User: What is the target, and where does the binder sit on it?

Advisor: It is a DUF7683 domain-containing protein from Gammaproteobacteria. The binder, an antibody Fv, covers a site made mostly of strands and loops, where aromatic side chains lie among glutamates. Structures and outcomes alike are computed, not measured, with each substitution judged from its predicted interface.

User: Here are the sequences.

Target: MIDFKYKVRRYIAEYSEETEELIAEHELIDFDLNKFKIEFGEINPEQPMFGCYPISPSNISFLEKYLGNELKWDFQKSSFFVEARAI

Starting design: VH: QVQLQQSGPRLVRPSQTLSLTCAISGDSITRRNLLWSWIRQSPSRGLEWLGRTLYGSEWYNYYAVSVKSRITVNPDTSRNQFTLQLNSVTPEDTALYYCARSHNDVFLRGDSGYWGQGTLVTVSS VL: QSALTQPASVSGSPGQSITISCTGTSSDVGGSFLFSWYQQHPDKAPKVLLYDDSKRPSGVSSRFSGSKSGNTASLTISGLQAEDQADYHCSSDHLVRRWVFGGGTKLTVL

This is the structural model for those sequences.
């Protein structure tokens, strides 16, 4: 089934700018594909956002609607991405 | 058919800037969900990814830590190409340089078979 | 100190099967990332042979197969042929942020 092949976990990945290691994964609650596509500029109607999407400070107010807890954004120490992982 | 055609000098002196160009035909550098990379190959280090650019909500660049202080990858949308600039080169930067296109999608990694022809760059006095 | 460890060389005779290993660490590859394999003949760019551990692109022979166990990926070449003599590279592409390669394996067909 095509829909079962495309089941993914949606999260914000945080990586250290110093070590490149994964610091944390922050689950996205009530992920809305259409709203995320608009926010991250994904115009292809067939694209389900299975890529890695960089986060900038301009995205913070949008993303905080989908986080259970306030995330500490420090773009000097960390890089942040919207990611998907197959489940 | 997608083709990546490389150009640039083959000899660079130490402390100078290495500059290479990758011209794209059969695709657009502004097409979303594509990754445009530079990779180099030497006998001592094998294949080594240097960095990439991508067009999303804006232009993004990501670089390998080993070269991050010296590298710039620039898109040129008017010429449908992208460039590598590597500053302050030493003989250890002598390598065969490739550009490549891949997909920003966890299910399309197989669509990373589009590489340039390679450019051997020698860094020597 | 390669991020992915491969043997430097392997050899085999025509008609035999050979296997090339590729081992990563969790810090280098991430726990759930998938491996790709590239074939490279002399003076040519690498060509993707396998992706997502075991999937073949169109036009790649079924003699090439792949598997993964833990942090170790394996490329198996069955029915070895003279034209299989090449360098073989494993990799893990972390999409936007980085792309990791192994040190490469030279296959000799005797």
């Amino acid at each position: 089934m095509i829909d079962f092949k495309y089941k993914v976990r949606r999260y914000i990945a945080e990586y250290s700018e110093e070590t490149e290691e994964l610091i944390a994964e922050h689950e996205l609650i009530d992920f809305d594909l259409n709203k995320f596509k608009i926010e991250f500029g994904e115009i292809n109607p067939e694209q389900p956002m299975f890529g890695c999407y960089p986060i900038s400070p301009s995205n913070i107010s949008f993303l905080e609607k989908y986080l259970g807890n306030e995330l500490k954004w420090d773009f000097q120490k960390s890089s942040f991405f919207v990611e998907a992982r197959a489940i | 058919q997608v083709q990546l055609q490389q150009s640039g000098p083959r000899l660079v002196r130490p402390s100078q800037t290495l500059s290479l160009t990758c011209a794209i035909s059969g695709d657009s550098i502004t097409r979303r969900n594509l990754l445009w990379s530079w990779i180099r190959q030497s006998p001592s280090r094998g294949l080594e990814w240097l960095g990439r650019t991508l067009y999303g909500s804006e232009w993004y660049n990501y670089y390998a830590v080993s070269v991050k202080s010296r590298i710039t990858v620039n898109p040129d949308t008017s010429r449908n190409q992208f460039t590598l600039q590597l500053n302050s080169v030493t003989p250890e930067d002598t390598a065969l340089y490739y550009c490549a296109r891949s997909h920003n999608d966890v299910f399309l990694r197989g669509d990373s078979g589009y590489w340039g022809q390679g450019t051997l760059v020698t860094v020597s006095s | 100190q390669s991020a992915l460890t491969q043997p430097a060389s392997v050899s085999g005779s025509p008609g035999q099967s050979i296997t090339i290993s590729c081992t990563g660490t969790s810090s280098d590859v991430g726990g759930s990332f998938l491996f790709s394999w590239y074939q490279q003949h002399p003076d040519k760019a690498p060509k993707v042979l396998l992706y997502d551990d075991s999937k073949r692109p169109s036009g790649v022979s079924s003699r090439f197969s792949g598997s993964k166990s833990g942090n170790t990926a394996s490329l198996t070449i069955s029915g070895l042929q003279a034209e299989d003599q090449a360098d073989y590279h494993c990799s893990s592409d972390h999409l936007v942020r980085r792309w990791v390669f192994g040190g490469g394996t030279k296959l000799t067909v005797l």

How are residues named?

Advisor: Binder residues carry VH or VL, and all others are the target's. Numbering runs sequentially along each chain, without an antibody scheme. Each trial is compared with the parent, the best design so far.

User: What does VH F107->R / VL L95->V do?

Advisor: Computed binding holds about level. In CDR-H3, the phenylalanine lies against Y6, V8, F50 and A86, whereas arginine hydrogen-bonds to the E46 backbone. In CDR-L3, valine loses leucine's contact with G51 and C52. New contacts elsewhere, with P54, Q47 and Y15, may compensate. The parent stays.

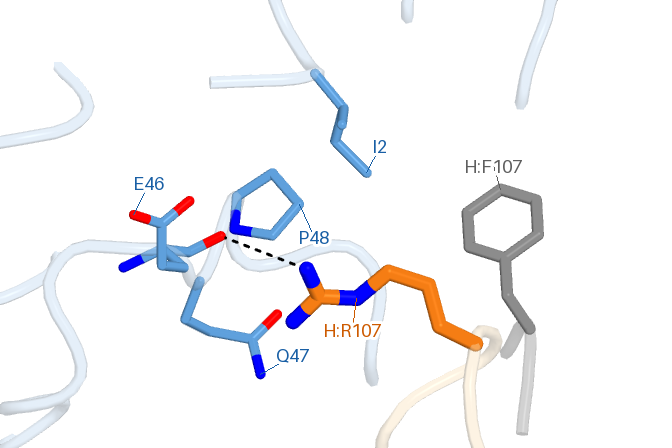
VH F107->R near target I2, E46, Q47 and P48, with the old binder laid onto the new pose, the old side chain gray, the new orange and target residues blue. Throughout, dashed lines are the polar contacts of just the one model drawn; only those that persist from model to model count as bonds in the text.

User: And VL S32->Y?

Advisor: It is predicted to be harmless, but brings no gain and is not kept. This CDR-L1 position loses its hydrogen bond to R85 while still resting against it, so that bond seems dispensable.

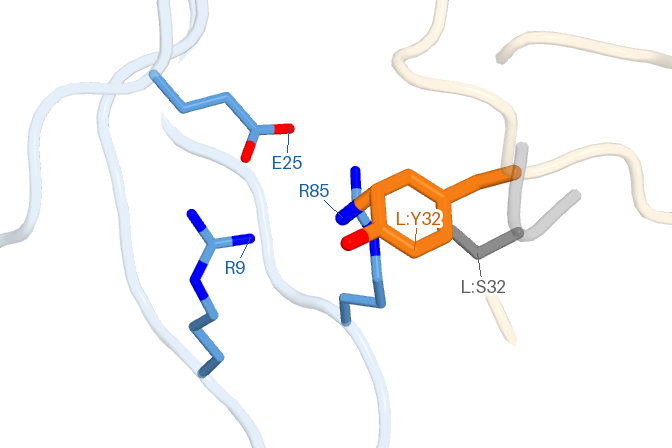
VL S32->Y beside target R9, E25 and R85.

User: What about VH N33->G / VL L95->V?

Advisor: Computed binding goes down. The CDR-H1 asparagine hydrogen-bonds to E42 and Y53, and glycine has no side chain to do so. VL V95 keeps only C52. The pose shifts, and VH V106 loses its backbone bond to F50. Either substitution could be responsible.

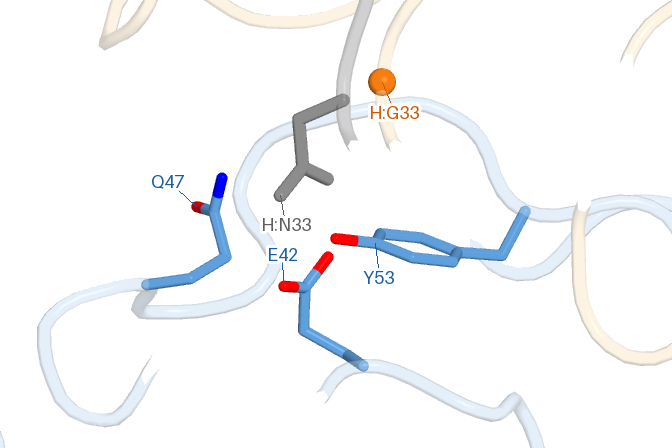
VH N33->G with target E42, Q47 and Y53.

User: How does VH Y60->T / VL S27->G fare?

Advisor: This pair is predicted to be harmful. Threonine in CDR-H2 still meets P54, but probably covers it less well than an aromatic ring. Glycine gives up serine's contact with E21, and VH N33 loses its bond to Y53.

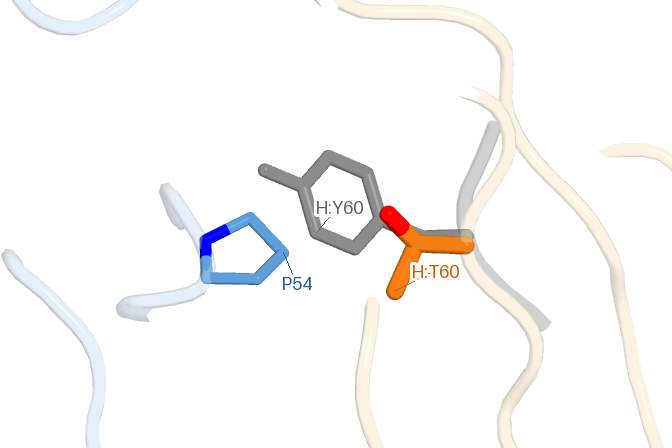
VH Y60->T next to target P54.

User: And VH F107->T / VL R98->S?

Advisor: The trial sends computed binding down. Phenylalanine's hydrophobic contacts around F50 disappear, as does the CDR-L3 arginine's salt bridge to E20. Neither short polar replacement holds a steady contact.

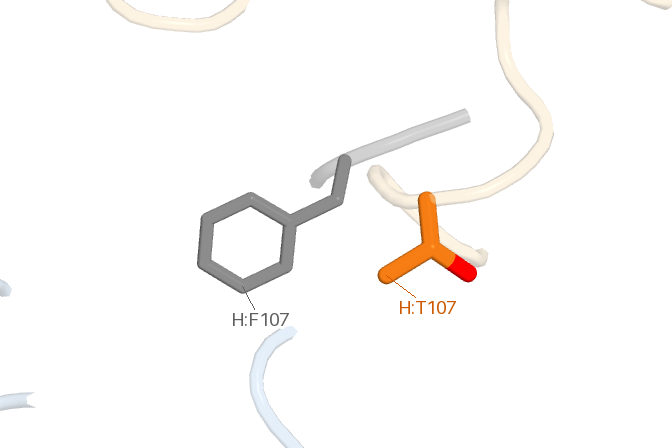
VH F107->T, with the old binder laid onto the new pose and no target residue near enough to draw.

User: What happens with VH N104->F / VH D105->Y?

Advisor: Computed binding goes down sharply. In the parent's CDR-H3, the asparagine sits against G51 and C52 and bonds to the C52 backbone, while the aspartate grazes Q47, F50 and G51. Two rings may be too bulky here, but the new pose is too uncertain to tell.

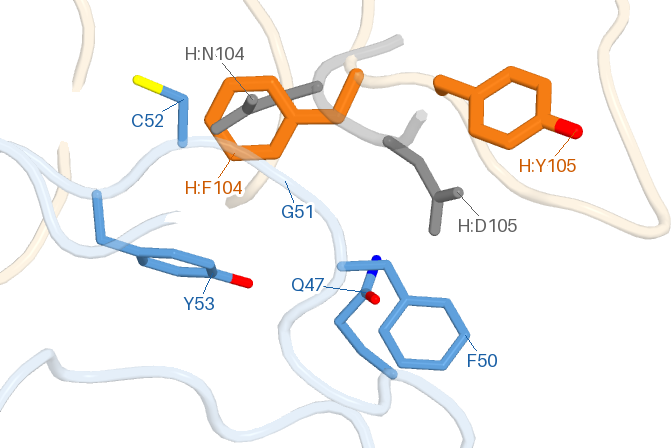
VH N104->F / VH D105->Y with target Q47, F50, G51, C52 and Y53.

User: And VH D105->Q / VL L95->N?

Advisor: It is predicted to be harmful. Glutamine gains a hydrogen bond to Q47, and asparagine keeps C52 but not G51. The pose shifts, adding contacts with S56 but breaking the bonds from VH N33 to Y53 and VH V106 to F50. Those losses may outweigh the gains.

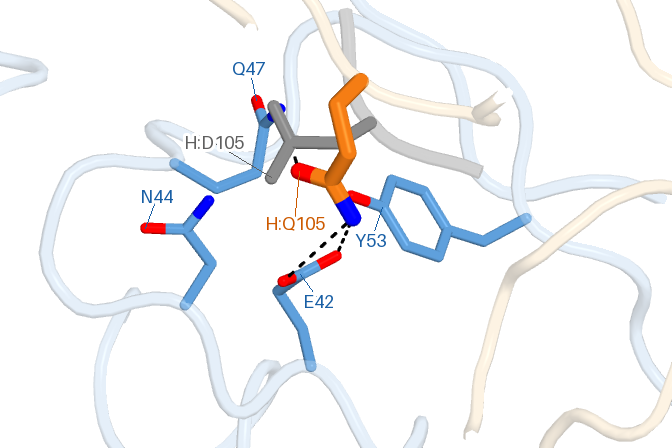
VH D105->Q near target E42, N44, Q47 and Y53, with the old binder laid onto the new pose.

User: What does VH L54->F do?

Advisor: Computed binding goes up. Leucine at this CDR-H2 position has no lasting contact, whereas phenylalanine reaches P54, and VH D105 gains a hydrogen bond to Q47. Aromatic faces stack well on proline, which plausibly explains the gain. This becomes the parent.

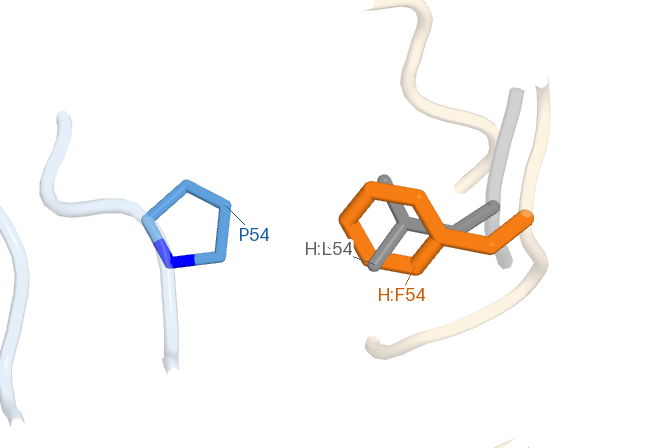
VH L54->F next to target P54.

User: How about VH S57->Q / VH N104->S?

Advisor: The pair is predicted to be helpful and is carried forward. Serine in CDR-H2 only brushes F40 and G41, while the longer glutamine lies against both and bonds to the F40 backbone. VH S104 gives up asparagine's bond to C52. Elsewhere, VH N33 loses hydrogen bonds, VH R32 gains a salt bridge to E42, and VH V65 gains a backbone bond to E20. Neither substitution can take sole credit.

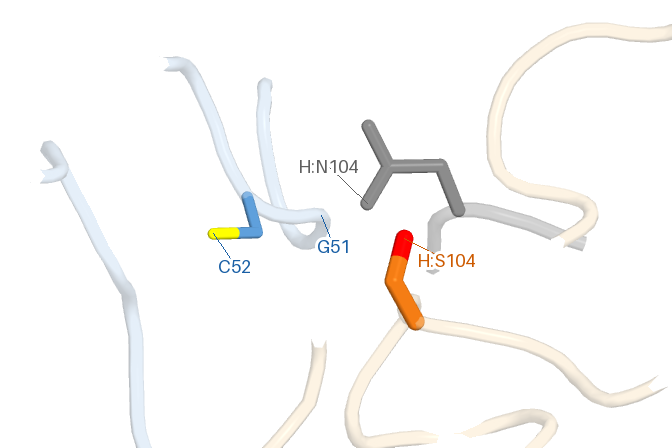
VH N104->S beside target G51 and C52.

User: And VH N33->Q / VL V96->F?

Advisor: Here computed binding goes down. Glutamine bonds to Y53, which asparagine only skims in this parent, and the CDR-L3 phenylalanine adds P54 to valine's contacts with C52 and F81. These contacts do not explain the decline.

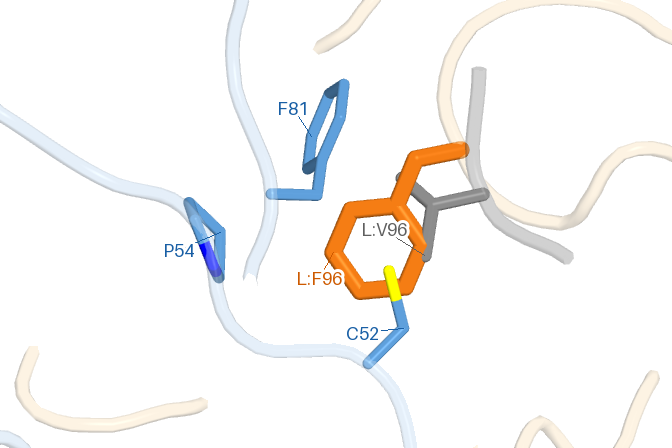
VL V96->F with target C52, P54 and F81.

User: What comes of VH R32->I / VH D105->R?

Advisor: It is predicted to be very harmful. Isoleucine in CDR-H1 cannot keep the salt bridge to E42, and the new arginine lies against Q47, whereas aspartate meets F50. The lost ion pair, the charge reversal or both may matter.

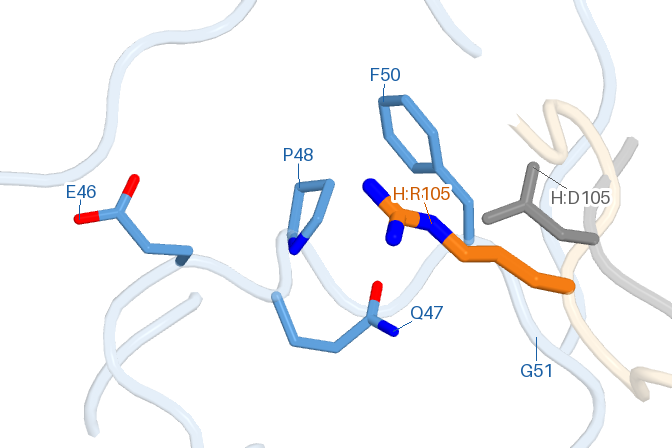
VH D105->R with target E46, Q47, P48, F50 and G51.

User: And VH G56->H / VL F33->I?

Advisor: Computed binding goes up, making this the parent. Glycine in CDR-H2 has no steady contact, but histidine bonds to the C52 backbone and leans on Y53, as suits a polar ring. In CDR-L1, isoleucine largely gives up phenylalanine's contacts with L22 and R85, while the VL G31 backbone gains a bond to R85. Either change could supply the benefit.

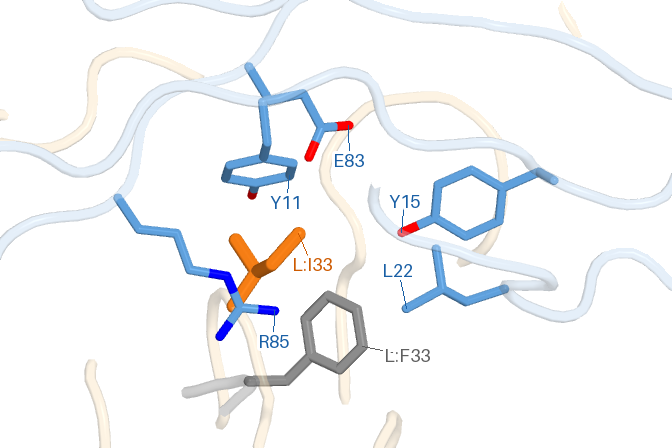
VL F33->I among target Y11, Y15, L22, E83 and R85.

User: What about VH D105->G / VL I33->D?

Advisor: Computed binding goes down steeply, and no reliable pose emerges. Glycine removes the side chain lying against F50 and may loosen CDR-H3. Aspartate puts a negative charge where isoleucine grazes E83, so repulsion is also possible.

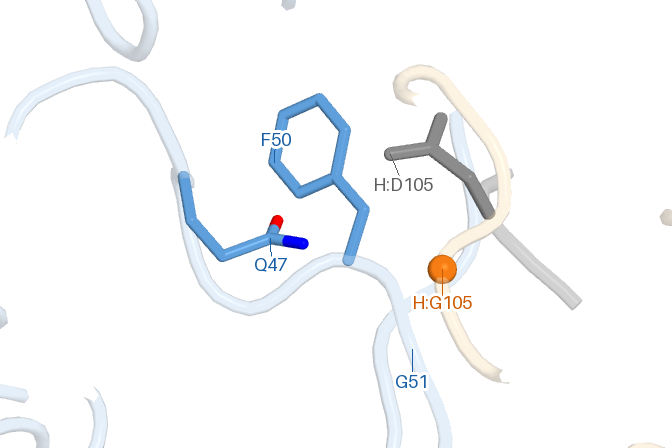
VH D105->G with target Q47, F50 and G51.

User: How does VH Q57->Y / VH Y60->I fare?

Advisor: This trial is predicted to be strongly harmful. Tyrosine loses glutamine's contact with G41, and the bond from VL G31 to R85 disappears. Isoleucine still meets P54 but, like threonine earlier, may be a poor stand-in for a ring.

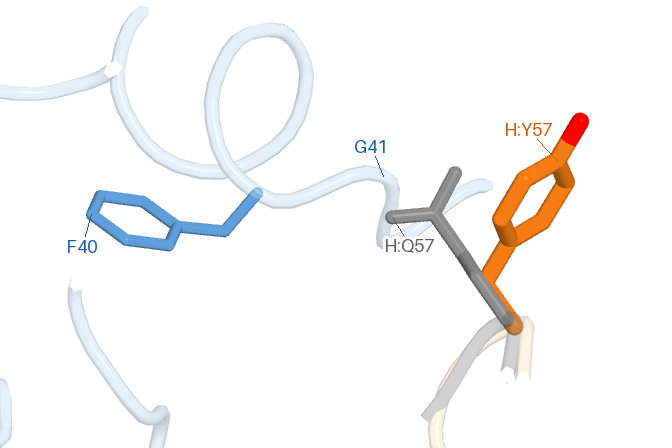
VH Q57->Y beside target F40 and G41.

User: And VH R32->N?

Advisor: Computed binding barely moves, so the parent stays. A hydrogen bond to E42 replaces the salt bridge and the contact with N44. A neutral polar partner for E42 therefore seems sufficient.

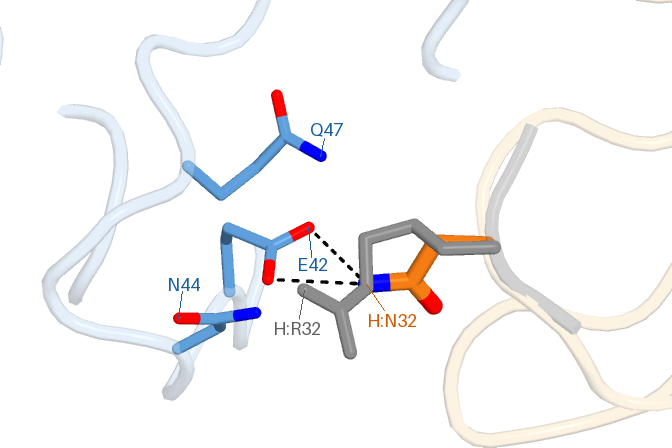
VH R32->N with target E42, N44 and Q47.

User: What does VH Q57->Y / VH S104->D do?

Advisor: It is predicted to be harmless, with no gain, and is not kept. This time tyrosine meets F40 as well as G41, and aspartate makes the C52 backbone bond that serine lacks. That points toward VH Y60->I as the earlier problem, although aspartate could be masking a cost of the tyrosine.

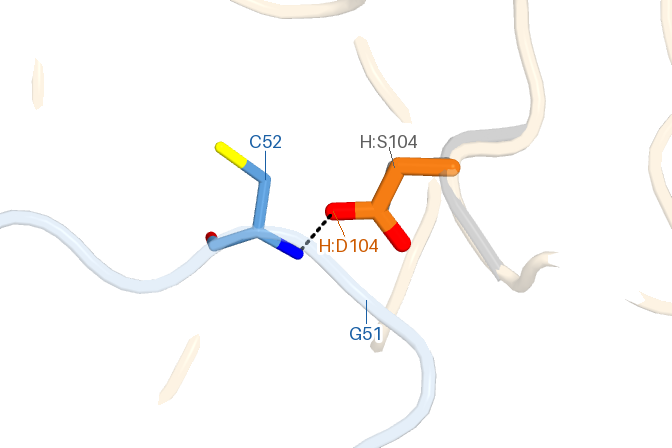
VH S104->D beside target G51 and C52.

User: Which design ranks highest overall?

Advisor: The one carrying VH L54->F / VH G56->H / VH S57->Q / VH N104->S / VL F33->I. Its computed binding is far above the starting design's, and its interface is predicted with confidence.

Final design: VH: QVQLQQSGPRLVRPSQTLSLTCAISGDSITRRNLLWSWIRQSPSRGLEWLGRTFYHQEWYNYYAVSVKSRITVNPDTSRNQFTLQLNSVTPEDTALYYCARSHSDVFLRGDSGYWGQGTLVTVSS VL: QSALTQPASVSGSPGQSITISCTGTSSDVGGSILFSWYQQHPDKAPKVLLYDDSKRPSGVSSRFSGSKSGNTASLTISGLQAEDQADYHCSSDHLVRRWVFGGGTKLTVL

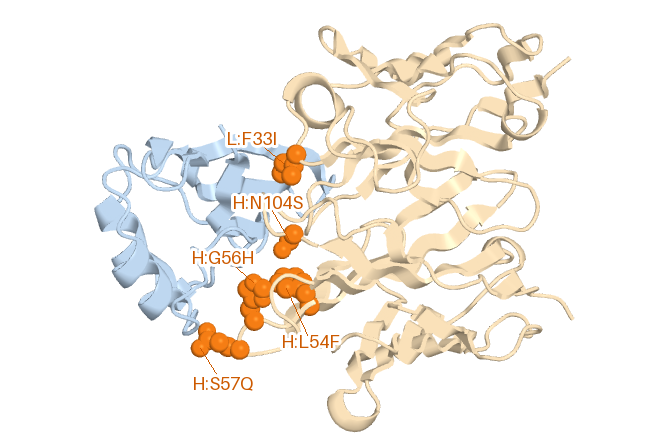
The whole final complex, with the target pale blue, the binder pale orange and side chains that differ from the start as orange spheres.

User: What does this target want from a binder?

Advisor: The predictions favor aromatic rings against P54, from VH F54 and probably VH Y60. Only VH L54->F shows its benefit in isolation. The favored design also places a polar ring, VH H56, at C52 and Y53, a long side chain, VH Q57, at G41, and a hydrogen-bond donor at VH position 32 facing E42.

Hydrophobic VH V106 and VH F107 cover F50, though the latter appears replaceable in some settings, and VL V96 and VH Y62 cover F81. Positively charged VL R97 and VL R98 face the acidic stretch from E17 to E21.

The predictions favor keeping VH D105, since every trial replacing it lowers computed binding, though always alongside another substitution. With the same caveat, they argue against a bulky ring at VH position 104, a negative charge at VL position 33, and trimming VH N33, VH Y60 or VL R98.